Design review of a nanobody against a DUF2591 domain-containing protein

The starting design was a 124-residue nanobody (VHH): EVQLVESGGGVVQPGGSLRLSCAASGFAGEIIRMYWYRQAAGIERELIASISSSGRTHYVDSVKGRFTISRDNSENTMYLQMNSLRAEDTGLYYCAAVDRETIRNYSSEGFAYWGQGTLVTVSS

Its target was a DUF2591 domain-containing protein from Morganellaceae: MKIKTENLTGRALDYAVAICDGWDSDYLIKNPENIPEYSTEWSECGPLIDEFFVSIIERGDCWCADRPGFDVMTGKTAKEAICRAIAIELDDEIEIPDELLEPGIRE

This is the structural model for those sequences.
Amino acid sequence: MKIKTENLTGRALDYAVAICDGWDSDYLIKNPENIPEYSTEWSECGPLIDEFFVSIIERGDCWCADRPGFDVMTGKTAKEAICRAIAIELDDEIEIPDELLEPGIRE
Amino acid sequence: EVQLVESGGGVVQPGGSLRLSCAASGFAGEIIRMYWYRQAAGIERELIASISSSGRTHYVDSVKGRFTISRDNSENTMYLQMNSLRAEDTGLYYCAAVDRETIRNYSSEGFAYWGQGTLVTVSS
């Protein structure tokens, strides 16, 4: 399923970041529990700021994240904005394997 | 053009140690992540460890605490220190890598380049 990068959240967003971080897609699809929680855990997100040269700024109602050469991205949290700013390198719409889509298991 | 060359394999007794090396050359862009995979006879190749360009690591449970992956970016070389070796660690150990060009072509082709492997035998 293709999802706009600006709309990625949760596991789908973490997967997209993992691809940018060089993870093997087939491995992650088979082992979804091993996808790093970049968008929700600072221990996973924090190192990416330096590695991907991310600038972040708070704008009252959202966070903005900027990388040289890519579109500015936004998020409700700093981690979400950072992760979208990394994921945009792939495309402005990203193919998310159906196995990794957030199911209606817990709603 | 792109080459990954493993070395350091050999025969060792249970409880012993080996250090594997993987030298990378010919990559057009930054190598984002490097991997060690292993393949035992009759089994599919399995990921055992990986390391990012900044030194962030991942290990599968079967090697956690026994194996240490490291990387020297100035020489484009990755290492695997294998301690407390067991018979089940026997296999062909492959190096793999992903560069930034591969990431930018995500939707079109594969995600890693592979070496030829180096054999590790743990014999009791």

All structures and binding effects were computed, not measured. Numbering is sequential along each chain, with no antibody scheme.

CDR1 lay against target residues D21 to D24, with R33 salt-bridging D21 and Y35 hydrogen-bonding to the backbone. In CDR2, R56 paired with target D21 and E51, and H58 met target W23 and Y27. In CDR3, I103 and Y106 rested on target I19, while R100 and R104 paired with target E89.

Mutant 1. Carrying S52R, the nanobody was predicted to bind about as well as the start. The CDR2 serine had grazed target D21 and E51; arginine salt-bridged both and reached target F52. These contacts brought no evident benefit, and serine stayed.

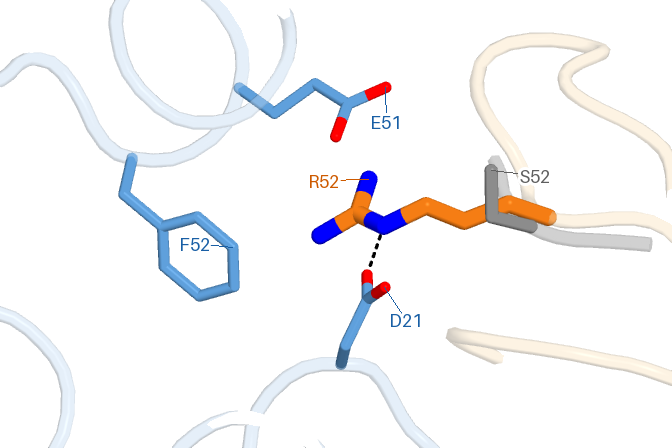
S52R, with the old side chain gray, the new one orange, and target D21, E51 and F52 blue. Throughout, dashed lines are the polar contacts of just the one model drawn; the text counts only contacts that most of the models share.

Mutant 2. In the model, S52T rendered the binder stickier toward the target. Threonine only brushed target D21, but binder I32 gained contact with target G22, and binder Y106 with target I94. The branched side chain may have adjusted how the nanobody sat. This became the best design so far.

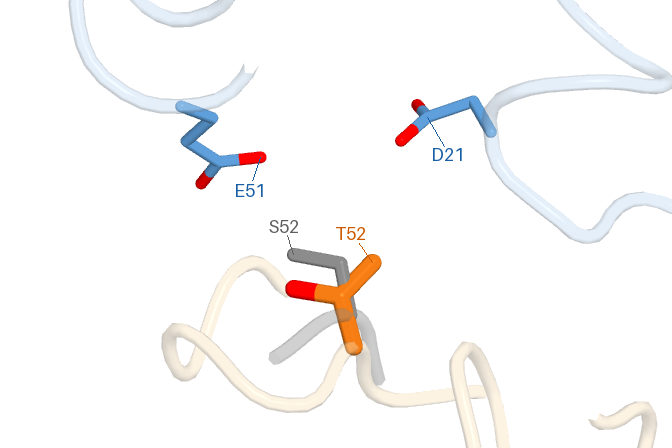
S52T beside target D21 and E51.

Mutant 3. When S54H+R56N was introduced into the best design so far, predicted binding declined. In CDR2, H54 leaned on target E51 without serine's hydrogen bond, and N56 lost arginine's salt bridges to target D21 and E51. Either loss could have mattered on this acidic patch, and neither mutation was kept.

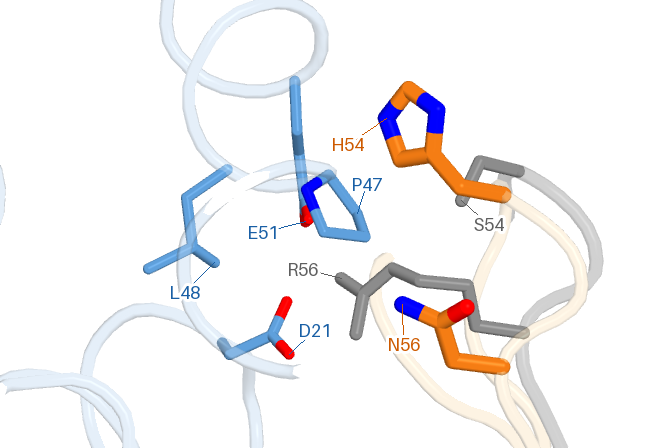
S54H+R56N with target D21, P47, L48 and E51.

Mutant 4. Predictions placed R56H+H58L far below the best design so far. These CDR2 residues had supplied salt bridges to target D21 and E51 and packing against target W23, respectively. The mutant could not be positioned reliably, so the lost charge was only a suspected cause.

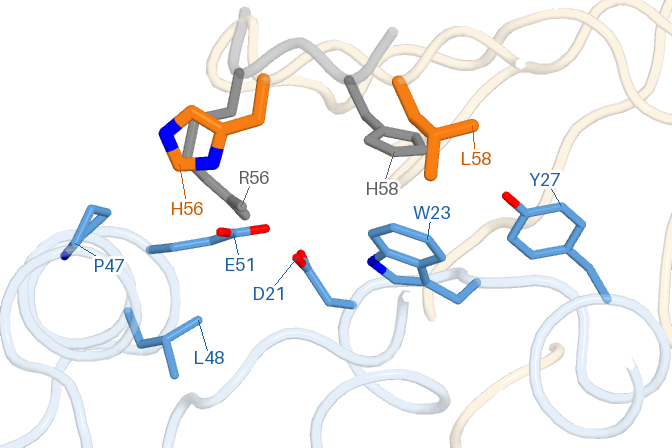
R56H+H58L with target D21, W23, Y27, P47, L48 and E51.

Mutant 5. The R33V+A112R change seemed to hurt predicted binding badly. In CDR1, R33 had held target D21 by both charge and backbone while lying against G22 and W23; A112 in CDR3 had no stable partner. No trustworthy complex emerged, plausibly because valine lacks arginine's reach and charge, though A112R may have contributed.

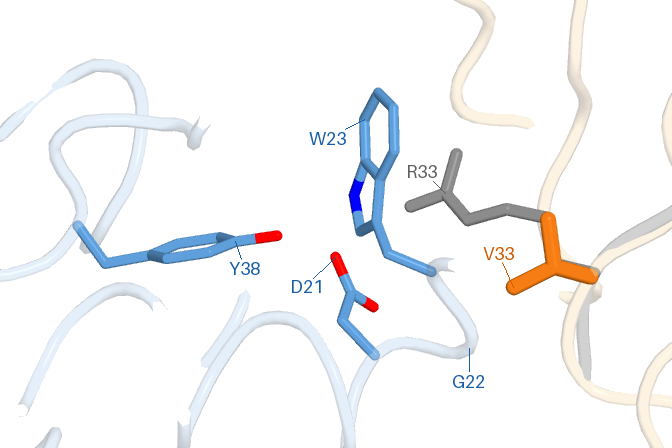
R33V laid onto the earlier pose, with target D21, G22, W23 and Y38.

Mutant 6. After I103L+Y106M, the binder was expected to bind more loosely. In CDR3, L103 retained contact with target I19 and added C20. M106, however, lost tyrosine's packing against target I19, L90, I94 and E95 and its hydrogen bond to the E95 backbone. That looked the likelier cause, and both mutations were dropped.

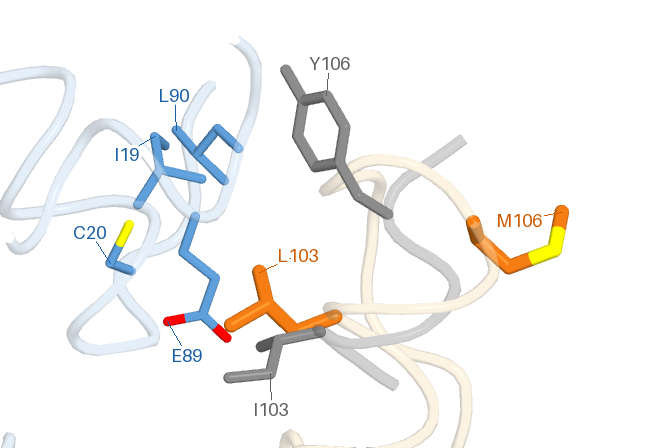
I103L+Y106M with target I19, C20, E89 and L90, the old binder laid onto the new pose.

Mutant 7. Carrying R33N+Y35A, the nanobody was predicted to be a far weaker binder. Both CDR1 side chains were shortened, removing the charge that paired with target D21 and the hydroxyl that reached the backbone of target G22 and D24. The resulting placement was too uncertain to interpret.

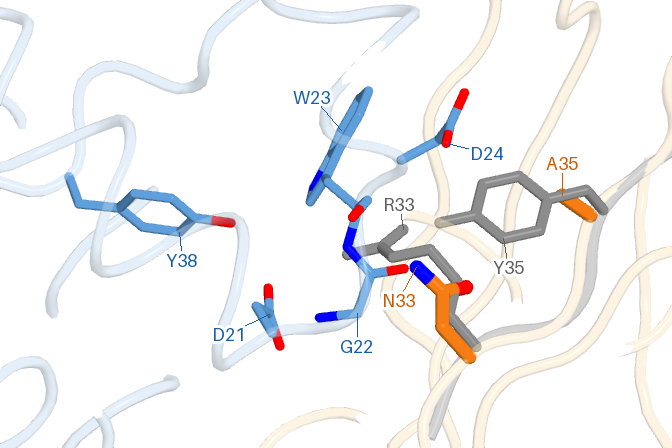
R33N+Y35A with target D21, G22, W23, D24 and Y38.

Mutant 8. H58Y+S107G rendered the modelled binder stickier. In CDR2, Y58 preserved histidine's contact with target W23, added packing against Y27, and hydrogen-bonded to target Y27 and N34. CDR3 position 107 had no lasting contact before or after. The larger ring probably suited this aromatic patch, although glycine could have altered the loop. Both were carried forward.

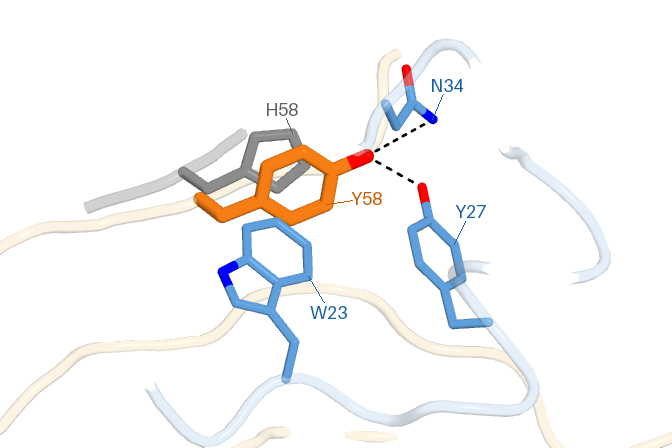
H58Y with target W23, Y27 and N34.

Mutant 9. When T52Y+I103M was introduced, predicted binding declined sharply. Binder T52 had only skimmed target D21, as I103 had target I19, C20, E89 and L90. The mutant gave no dependable structure, and such light contacts did not explain the drop. Size alone was an unconvincing reason, since position 52 had earlier accepted arginine.

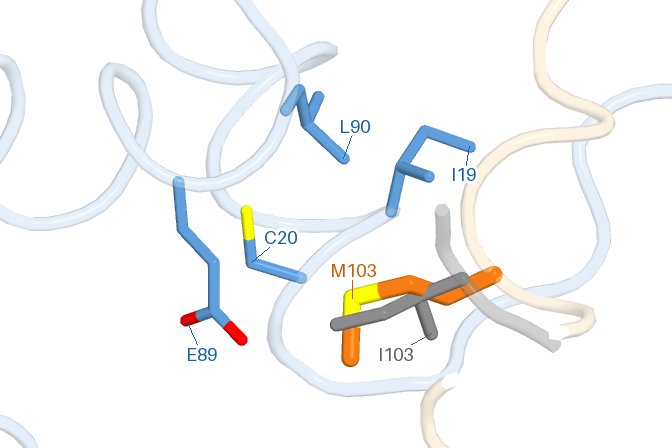
I103M with target I19, C20, E89 and L90.

Mutant 10. Computation put Y35R+S54K far below the best design so far. Binder Y35 had hydrogen-bonded to the target's G22 to D24 loop, and S54 to target E51. With no credible pose, the new contacts were unknown, but extra positive charge evidently did not guarantee a fit to this acidic surface.

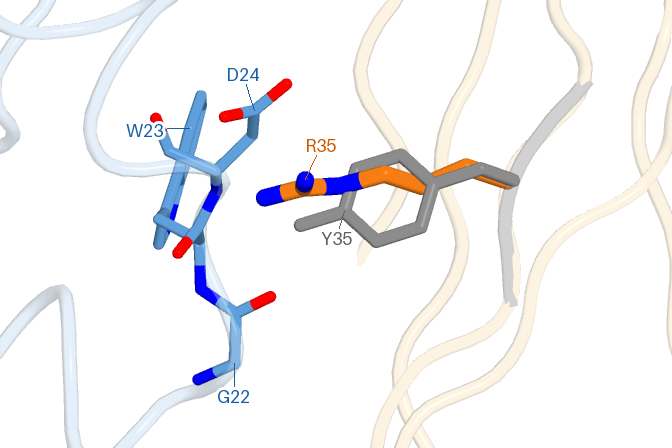
Y35R laid onto the earlier pose, with target G22, W23 and D24.

Mutant 11. The Y106H change seemed to do almost nothing to predicted binding. By now this CDR3 tyrosine rested only on target L90, which histidine still brushed. The smaller ring apparently gave up little of value, but tyrosine was retained.

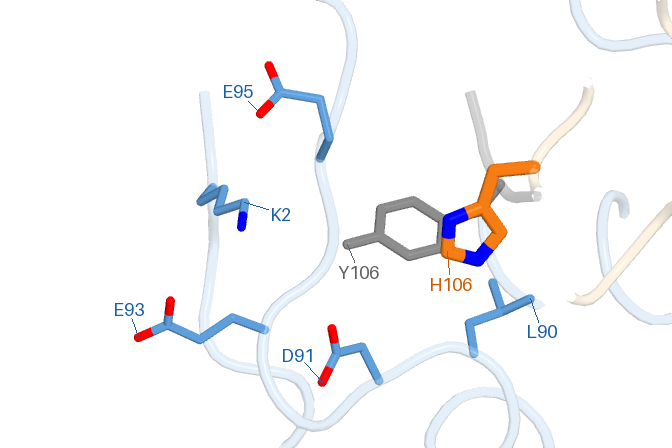
Y106H with target K2, L90, D91, E93 and E95.

Mutant 12. After R33I+Y106N, the binder was expected to bind much more loosely. It lost the arginine that gripped target D21 and the ring that met target L90, and its placement became unreliable. R33I was the stronger suspect, since position 106 had tolerated histidine, but it was not tested alone.

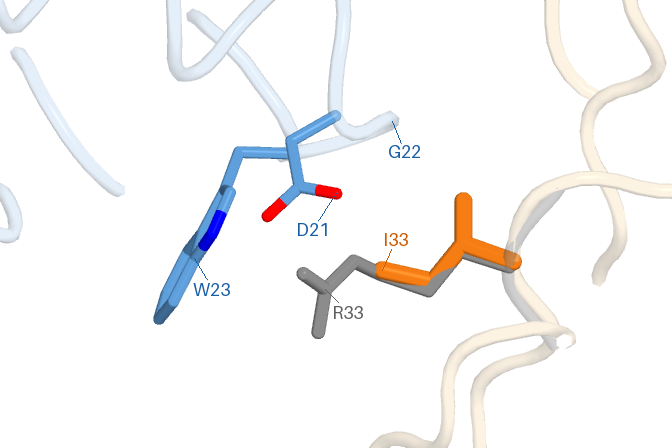
R33I laid onto the earlier pose, with target D21, G22 and W23.

Mutant 13. Carrying Y58H+N105Y, the nanobody was a weaker predicted binder than the best design so far. H58 still touched target W23 but lost tyrosine's hydrogen bonds to target Y27 and N34. CDR3 position 105 had no consistent partner in either form. Together with mutant 8, this suggested a preference for Y58, which stayed.

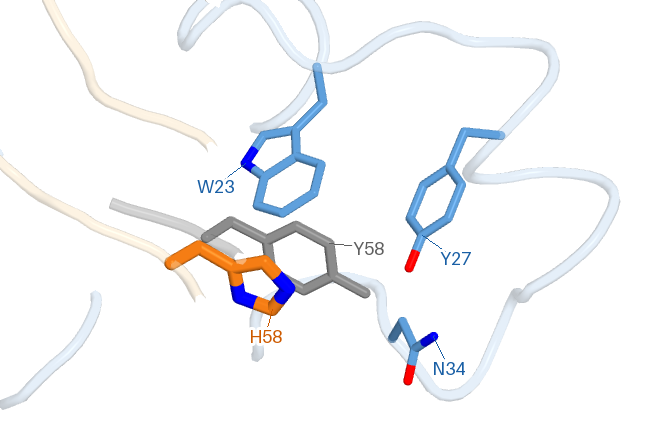
Y58H with target W23, Y27 and N34.

Mutant 14. I32V+Y35H made the binder stickier in the model. In CDR1, V32 touched target G22 as well as the D21 that isoleucine had met. H35 kept the hydrogen bond to the target G22 backbone but gave up tyrosine's contacts with W23 and D24. This trade did not clearly explain the gain. Both mutations were carried forward.

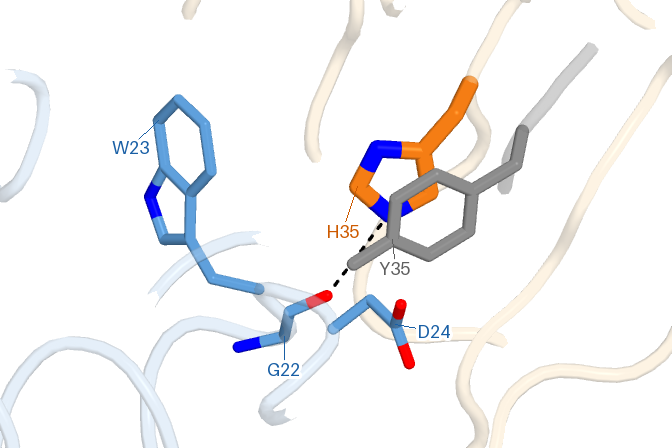
Y35H with target G22, W23 and D24.

Mutant 15. When the reversion H35Y was introduced, predicted binding held steady. Tyrosine regained its hydrogen bond to the target D24 backbone, while binder V32 lost contact with target G22. Either ring therefore seemed adequate, pointing to I32V as the source of the previous gain. H35 remained.

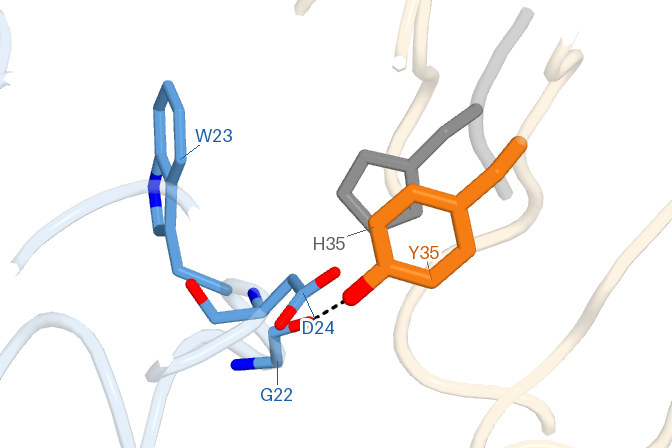
H35Y with target G22, W23 and D24.

Mutant 16. Predictions placed S108Y about level with the best design so far. The CDR3 serine had grazed target Y15, I19, S25 and E95. Tyrosine lay against target L90 and I94, and its backbone hydrogen-bonded to target S25. The added contacts produced no clear advantage, so serine was kept.

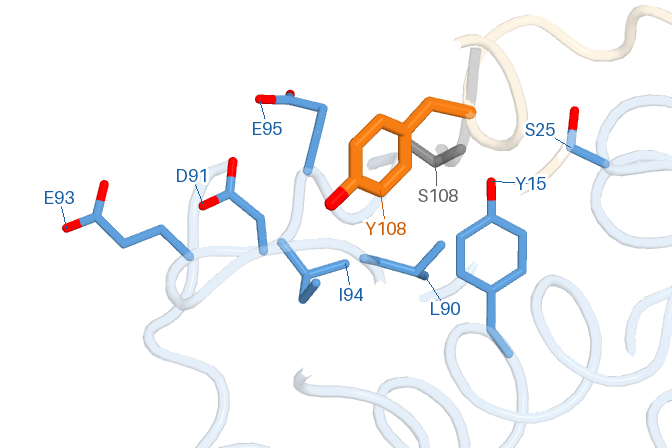
S108Y with target Y15, S25, L90, D91, E93, I94 and E95.

Mutant 17. The S50W+F111R change seemed to hurt modelled binding severely. In CDR2, W50 packed against target W23, which serine had scarcely reached. In CDR3, R111 replaced a faint contact with target D24 by a salt bridge to D26. Meanwhile binder S54 and Y58 lost their packing against target E51 and W23, respectively, so the new contacts may have displaced better ones. The pair was discarded.

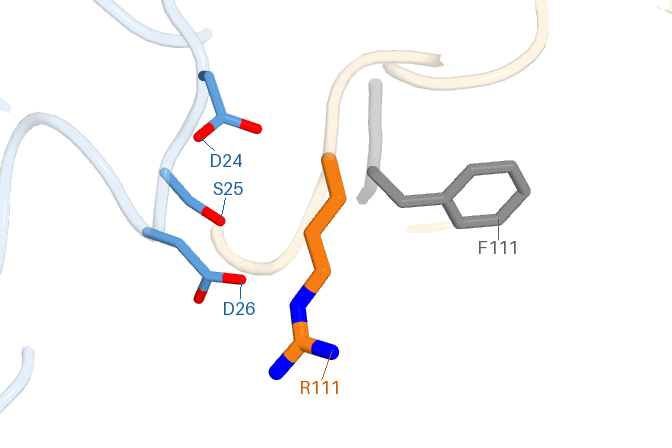
F111R with target D24, S25 and D26.

The best design overall was mutant 14, which carried I32V+Y35H+S52T+H58Y+S107G. It was predicted to bind far better than the start, with a confidently modelled interface.

Final sequence: EVQLVESGGGVVQPGGSLRLSCAASGFAGEIVRMHWYRQAAGIERELIASITSSGRTYYVDSVKGRFTISRDNSENTMYLQMNSLRAEDTGLYYCAAVDRETIRNYGSEGFAYWGQGTLVTVSS

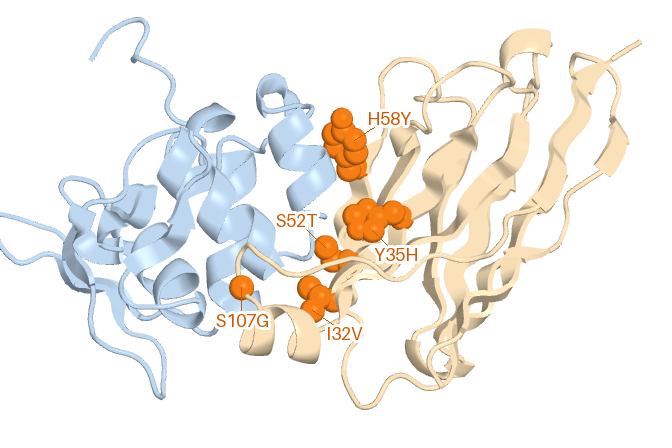
The final complex, with the target pale blue, the binder pale orange, and side chains that differ from the start as orange spheres.

Against this target, the predictions favored binder arginines at 33 and 56 facing target D21 and, for R56, E51, with a small hydrogen-bonding residue at 54 alongside. They also favored tyrosine at 58 beside target W23. These preferences all rested on paired mutations. Better isolated were those for small branched side chains, threonine at 52 and valine at 32. Binder positions 35 and 106 accepted either tyrosine or histidine, while I103 and R104 met target C20 and E89.

The predictions disfavored every pair that removed R33 or R56, or took the ring from position 35 or 106. T52Y+I103M and S50W+F111R also fared badly, and an extra salt bridge or packing contact was no assurance of better predicted binding.